The surface this binder covered was a largely helical face of an anti-sigma factor antagonist from Streptomyces. It offered a hydrophobic patch of valine, leucine and isoleucine, bordered by polar and charged side chains.

The target sequence was: MTSTQGTGRPDRLSVKEHTANGIRVVTLCGEIDHDVTDALRDAVLPAAGQDRPRTAVDLSAVTFMDSSGINVLVSAHQAADDAGGWLRVAGAQGPVLRVIRLVGLDAVIACHPTVEQALGS

The starting binder, a 66-residue miniprotein, was: SPEIRALIRIALSLIEYVERKGRFTREERRRLRELKRRLSRRVRRGEPLTEEDREEMFELLEGKAQ

The predicted pose of the binder on its target:
């Protein structure tokens, strides 16, 4: 597994980012497992030293997530919360929504059906 | 199954995180301790979370995280 080296496998998870109303919107596409945890972490963790980071993670195009992906989301939530900000999830469906609910993440972070709802509308 | 155990360990870590951040009554703390013991047994035995576990976890944690 070389996701952090020059020979890594970037094609398994696509990451796009934009900012809307001071909120970092991270759009993910593909499958999330152990092979892509470094890329996922780089995408969803708040920047070091950022005050009140606000992140909405769009999972609508994510077709699979195992415990390694969930663990990254938990870490990102805790880091954002500790810095006075937040992490929200949008668009989780099917097996991804099921694993989020299984571990109780939806009791701790806001899980919205759409990105528009996660942005505070 | 290693995946089942990993998911339950994540659930346990979330419970502990919210316990540190939230305010719980004495009865709620008793229920959280019992839930944590039950989940720890499931980890040892490789047994999955039940719907009852998920419902109780949600009831106890909802509204406690900021």
């Amino acid at each position: 597994m070389t996701s952090t080296q020059g020979t890594g496998r970037p094609d398994r998870l696509s990451v796009k980012e934009h900012t809307a109303n001071g909120i970092r919107v991270v759009t993910l596409c593909g499958e999330i497992d152990h092979d892509v945890t470094d890329a996922l972490r780089d995408a969803v963790l708040p920047a070091a030293g950022q005050d009140r980071p606000r992140t909405a993670v769009d999972l609508s195009a994510v077709t699979f997530m195992d415990s390694s992906g969930i663990n990254v989301l938990v870490s990102a939530h805790q880091a954002a919360d500790d810095a006075g900000g937040w992490l929200r999830v949008a668009g989780a469906q099917g097996p991804v929504l099921r694993v989020i609910r299984l571990v109780g993440l939806d009791a701790v972070i806001a899980c919205h059906p759409t990105v528009e709802q996660a942005l505070g509308s | 199954s290693p995946e089942i155990r990993a998911l339950i360990r994540i659930a346990l870590s979330l419970i502990e995180y919210v316990e540190r951040k939230g305010r719980f009554t004495r009865e709620e703390r008793r229920r959280l301790r019992e839930l944590k013991r039950r989940l720890s047994r499931r980890v040892r035995r490789g047994e999955p979370l039940t719907e009852e576990d998920r419902e109780e976890m949600f009831e106890l944690l909802e509204g406690k995280a900021q």

Its first helix lay across that patch, with a loop and its third helix alongside. All structures and outcomes here were computed, so each verdict on binding is a prediction, never a measurement. Every variant was built on the best design so far, which I'll call the reference, and compared with it.

We began with R54Y in the binder's third helix, where Arg54 rested against the target's Arg101. The variant was a poorer predicted binder. Tyrosine kept that contact and added a hydrogen bond to the target's Asp106, so the contacts alone did not explain the loss.

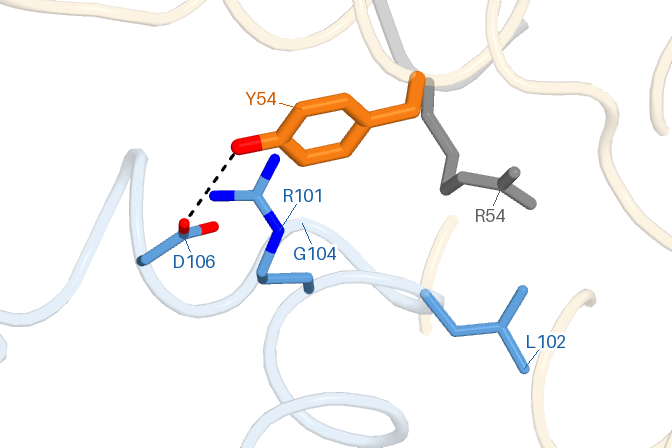
R54Y near target Arg101 and Asp106, with the old side chain gray, the new one orange and target residues blue. Here and below, any dashes link polar atoms that lie close in one sampled model; the text goes by what most predictions agree on, which may be fewer bonds.

Next came I10F+K21Y+F58K. The binder's Ile10 sat against target Ser67, Ile70, Asn71 and Val103, its Lys21 formed salt bridges with Asp81 and Asp82, and its Phe58 lay on Asp106 and Ala107. This variant fell far behind in the prediction, and no reliable binding arrangement emerged. Crowding at position 10, lost charge pairing or lost aromatic packing could each have contributed.

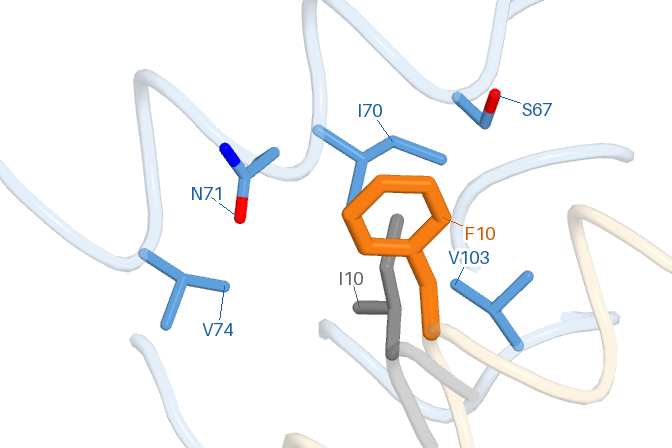
I10F with target Ser67, Ile70, Asn71, Val74 and Val103.

E3I changed the start of the first helix. There the binder's Glu3 hydrogen-bonded to both the side chain and backbone of target Ser67, while sitting near the like-charged Asp66. The variant was expected to be a much weaker binder, and could not be placed with confidence. Isoleucine cannot make those hydrogen bonds, which probably mattered more than relief from repulsion.

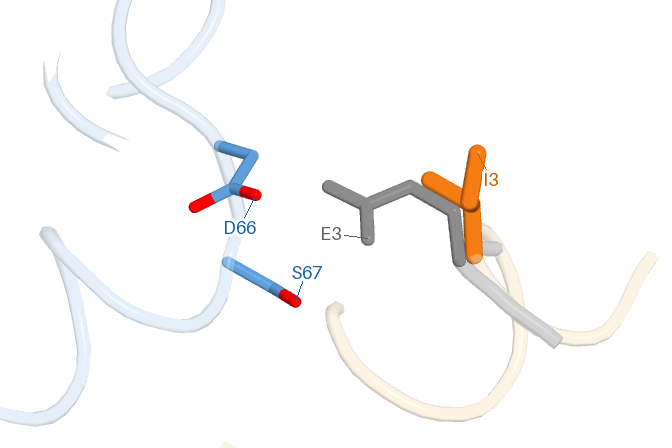
E3I beside target Asp66 and Ser67.

In L14Q+L49F+R54W, binder Leu14 had been nestled among target Val74, Val103, Leu105 and Val108, while Leu49, in the loop, touched Leu102, and Arg54 met Arg101. The result was a far poorer predicted binder, with an uncertain position on the target. A polar amide in a greasy pocket was a plausible cause, though either new aromatic ring could have shared the blame.

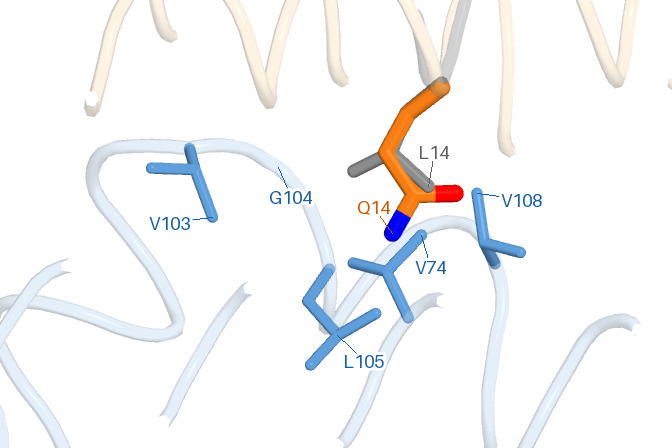
L14Q, laid onto the earlier design's pose, among target Val74, Val103, Leu105 and Val108.

L14Y+R54N+F58L again altered the binder's Leu14 in its pocket and Arg54 beside target Arg101, along with Phe58 over Asp106 and Ala107. It came out far behind in the prediction. Tyr14 reached target Ile109 and hydrogen-bonded to His77 but lost Val103, as did the binder's Ile10. Asn54 only grazed the target, and Leu58 kept just Ala107. The new contacts apparently did not repay these losses, though no single mutation could be blamed.

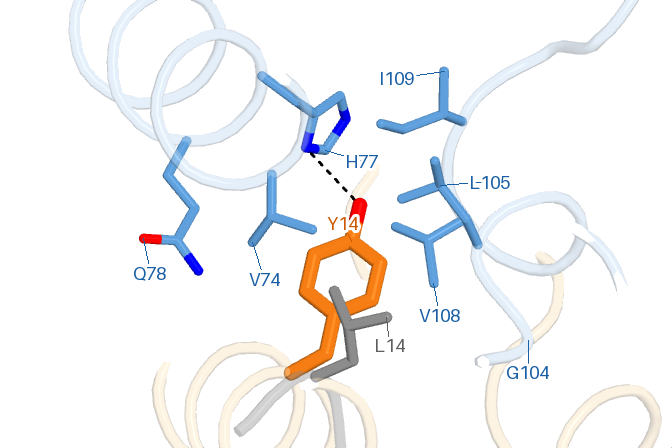
L14Y with target Val74, His77, Leu105, Val108 and Ile109.

A6L enlarged the binder's Ala6, a first-helix residue that only brushed target Ser67. This one was expected to be a weaker binder. Leucine made no better contact, and although there were gains farther along the helix, binder Ile10 and Leu14 both lost target Val103. The extra bulk may have shifted how the helix sat.

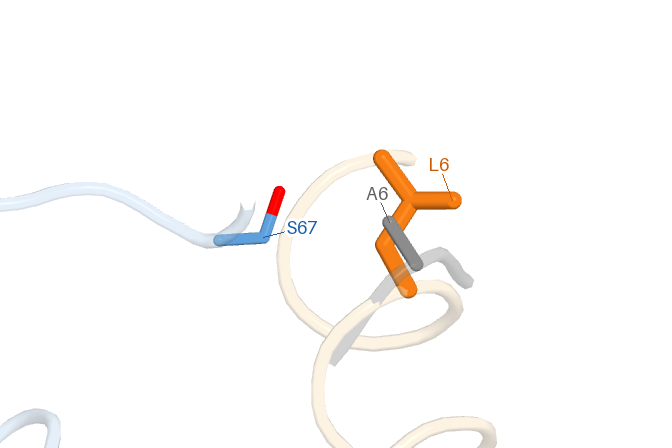
A6L next to target Ser67.

A6G removed that same side chain from beside target Ser67. It was a better predicted binder and became the reference. Glycine itself hardly touched the target, but binder Glu3 now packed against Asp66, Tyr17 against His77, and Leu49 against Val103, although Leu14 lost Val103. Perhaps losing the methyl group let the binder settle more closely.

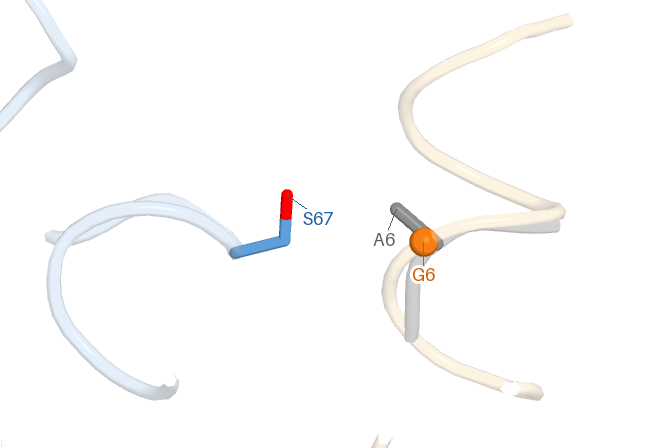
A6G next to target Ser67.

Then came L14F, at the binder leucine now lying against target Val74, Leu105 and Val108. The prediction put it far behind, without a trustworthy complex. Phenylalanine is also hydrophobic, so I would infer that the pocket cared about size and shape as well as greasiness.

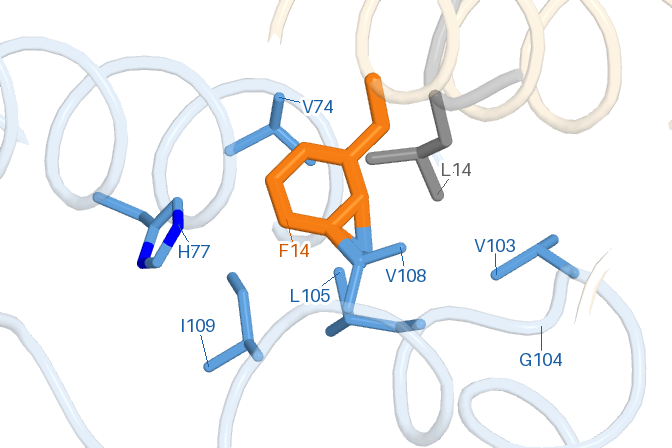
L14F among target Val74, Val103, Leu105 and Val108.

Y17W replaced the binder's Tyr17, which leaned on target His77 and Gln78 and hydrogen-bonded to Asp81. Predicted binding was about the same, and the reference stayed. Tryptophan gave up the hydrogen bond but spread across His77, Gln78, Asp81 and Val108, while binder Met57 lost target Val103. The gains and losses seemed to cancel.

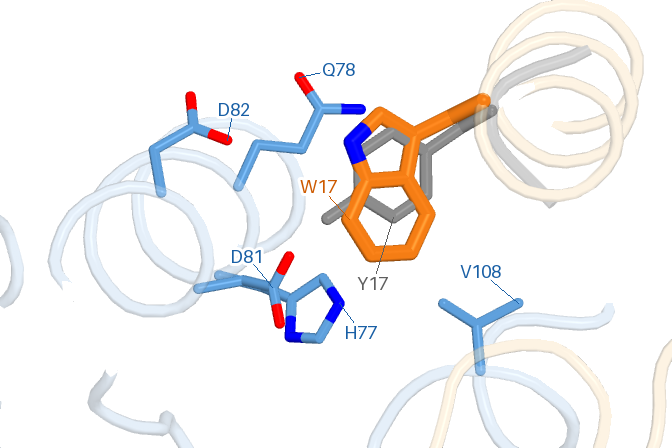
Y17W with target His77, Gln78, Asp81 and Val108.

M57T shortened that third-helix methionine, which in the reference packed against target Val103. The variant came out ahead in the prediction and took over as the reference. Threonine only skimmed Val103 and Gly104, but the binder's Leu14 regained its contact with Val103. A shorter side chain may have left the first helix more room on the patch.

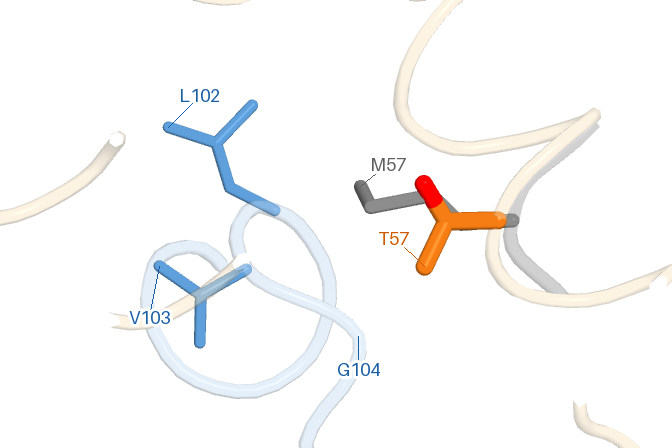
M57T near target Leu102, Val103 and Gly104.

G6A restored the methyl group where the binder's Gly6 barely met target Ser67. That made a poorer predicted binder. Alanine added no real contact, while binder Glu3 lost its packing on Asp66 and Leu49 lost Val103. Both contacts had arrived with glycine, which supported the idea of a closer fit.

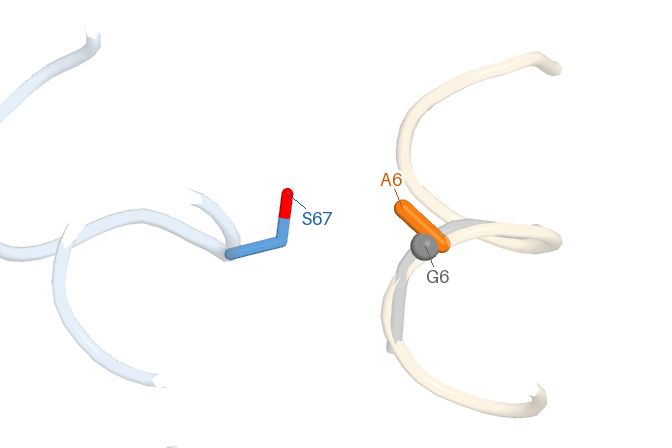
G6A beside target Ser67.

Y17W was then tried with Thr57 present, where binder Tyr17 touched target Gln78 and hydrogen-bonded to Asp81. It came out roughly level in the prediction and was not kept. The indole again covered His77, Gln78, Asp81 and Val108, apparently an even trade for the hydrogen bond.

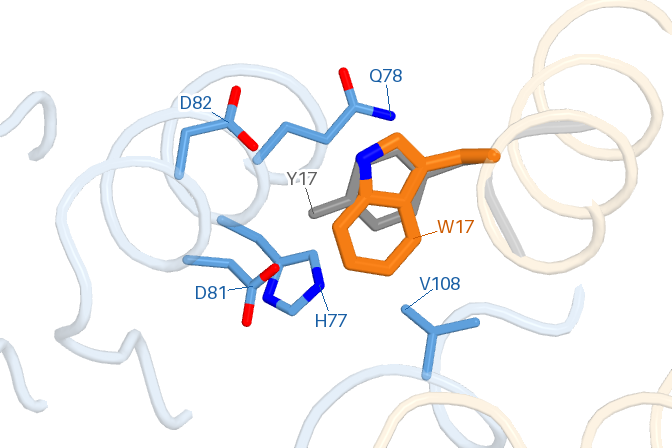
Y17W against target His77, Gln78, Asp81 and Val108.

A11D+R54Y+F58D changed the binder's Ala11, which faced target Val103, its Arg54, now against Arg101 and Leu102, and its Phe58, on Asp106 and Ala107. A much weaker binder was expected, and no dependable placement was found. One new carboxylate would have faced a hydrophobic residue and the other an acid. Both looked unfavorable, but R54Y had already lost ground alone, and their shares could not be separated.

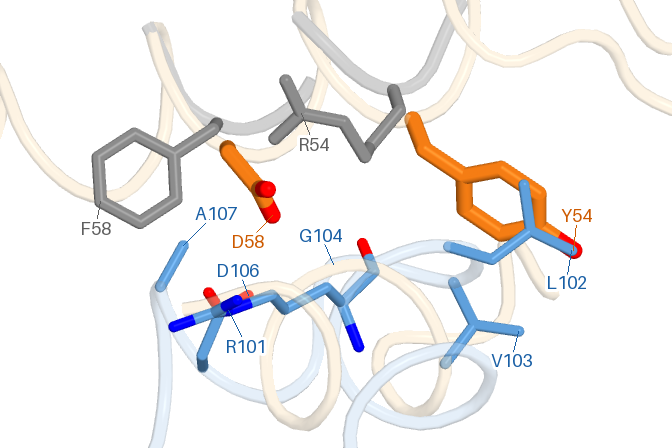
R54Y and F58D, laid onto the earlier design's pose, near target Arg101, Leu102, Asp106 and Ala107.

G6M put a long, flexible side chain in place of binder Gly6, at the fringe of target Ser67. It came out behind in the prediction. Methionine scarcely touched Ser67, and packing was lost between binder Glu3 and Asp66, Leu49 and Val103, and Arg54 and Arg101. Like alanine and leucine, it seemed to disturb the fit while offering nothing in return.

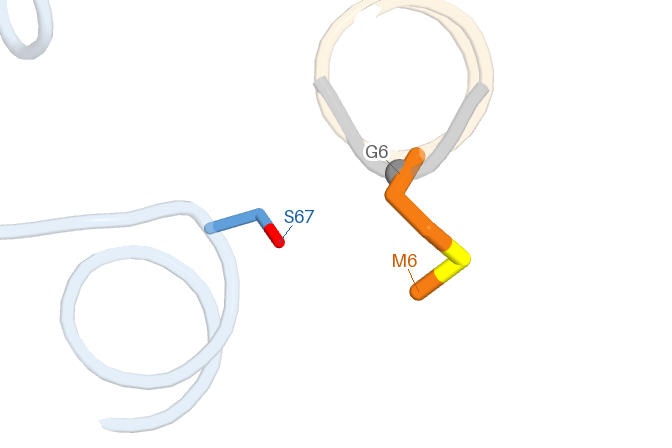
G6M beside target Ser67.

With L7Y we moved to the binder's Leu7, seated against target Ser67, Val99 and Val103. The variant was a poorer predicted binder. Tyrosine kept those partners and reached Leu102, but binder Leu49 lost Val103. The ring may have taken space that the loop needed.

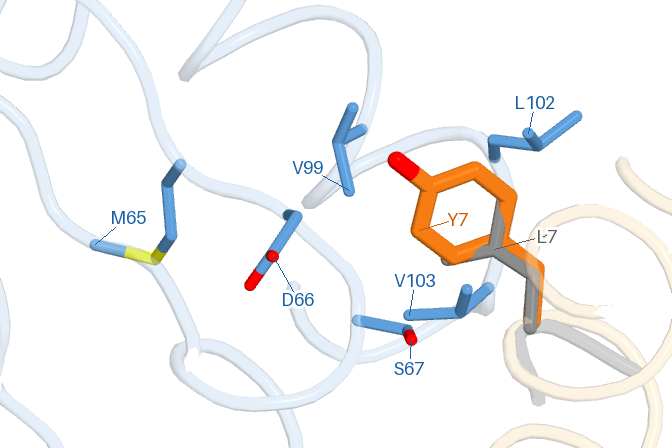
L7Y with target Ser67, Val99, Leu102 and Val103.

E3M returned to the binder's Glu3, which packed on target Asp66 and Ser67 and hydrogen-bonded to the latter. This was expected to be a far weaker binder. Methionine touched only Asp66, and binder Leu49 lost Val103, although Leu61 gained Val108. As with isoleucine, the likely cost was the hydrogen bonding to Ser67.

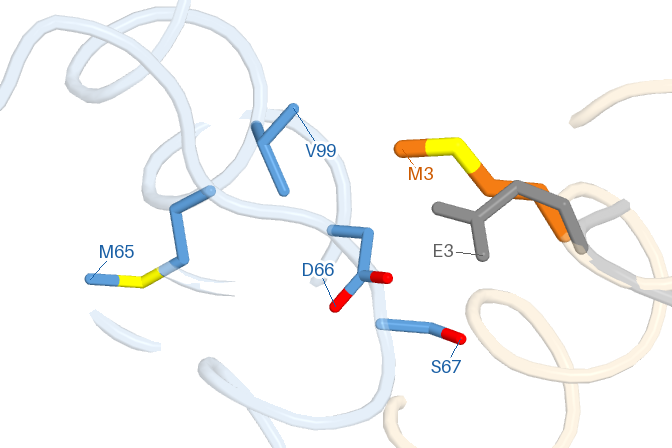
E3M beside target Asp66 and Ser67.

S13R+Y17W+L49I changed the binder's Ser13, which barely reached target Val74, its Tyr17, against Gln78 and Asp81, and its Leu49, on Leu102 and Val103. The combination came out ahead in the prediction and became the reference. Arg13 packed on Val74 and hydrogen-bonded to Ser75 and to the side chain and backbone of Asn71. Trp17 made its familiar broad contact, and Ile49 kept leucine's partners. Since Y17W alone had changed little, arginine's reach to the polar rim was a plausible explanation, but it was never tested by itself.

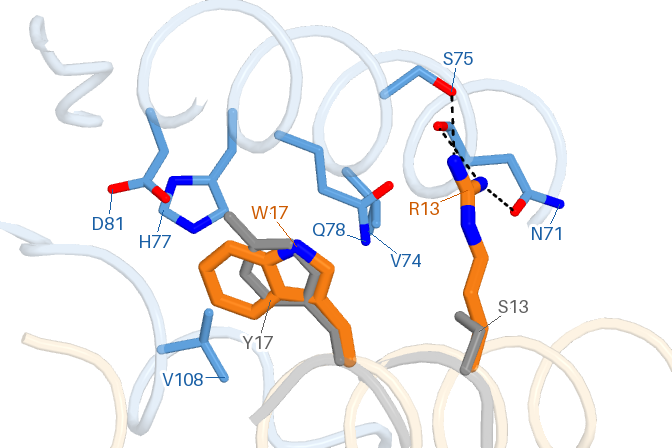
Y17W and S13R with target Asn71, Val74, Ser75, His77, Gln78, Asp81 and Val108.

That design was the best overall, carrying A6G+S13R+Y17W+L49I+M57T. It was a far better predicted binder than the start, with a confidently modelled interface.

Its sequence was: SPEIRGLIRIALRLIEWVERKGRFTREERRRLRELKRRLSRRVRRGEPITEEDREETFELLEGKAQ

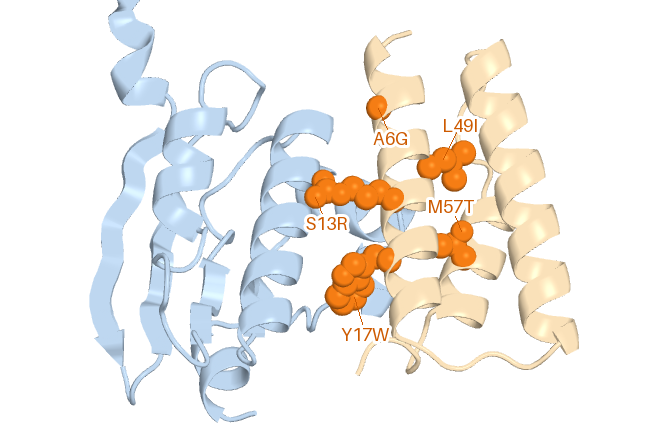
The final complex, with the target pale blue, the binder pale orange and side chains that differ from the start as orange spheres.

So what did this target want? The predictions favored compact aliphatic side chains on the binder's first helix, namely Leu7, Ile10, Ala11 and Leu14, over the target patch around Val103. Around that core they favored polar partners: Glu3 for target Ser67, probably Arg13 for Asn71 and Ser75, and the retained Lys21 for Asp81. Position 17 accepted tyrosine or tryptophan. The binder's Ile49, Arg54 and Phe58 covered the other flank, from target Arg101 to Ala107, although only position 54 was probed alone.

Less bulk was favored at two binder positions, with glycine at 6 and threonine at 57. The changes to avoid were hydrophobic replacements for Glu3, any added side chain at 6, aromatic rings at 7, 14 or 54, and, more tentatively, polar or charged groups facing the hydrophobic patch.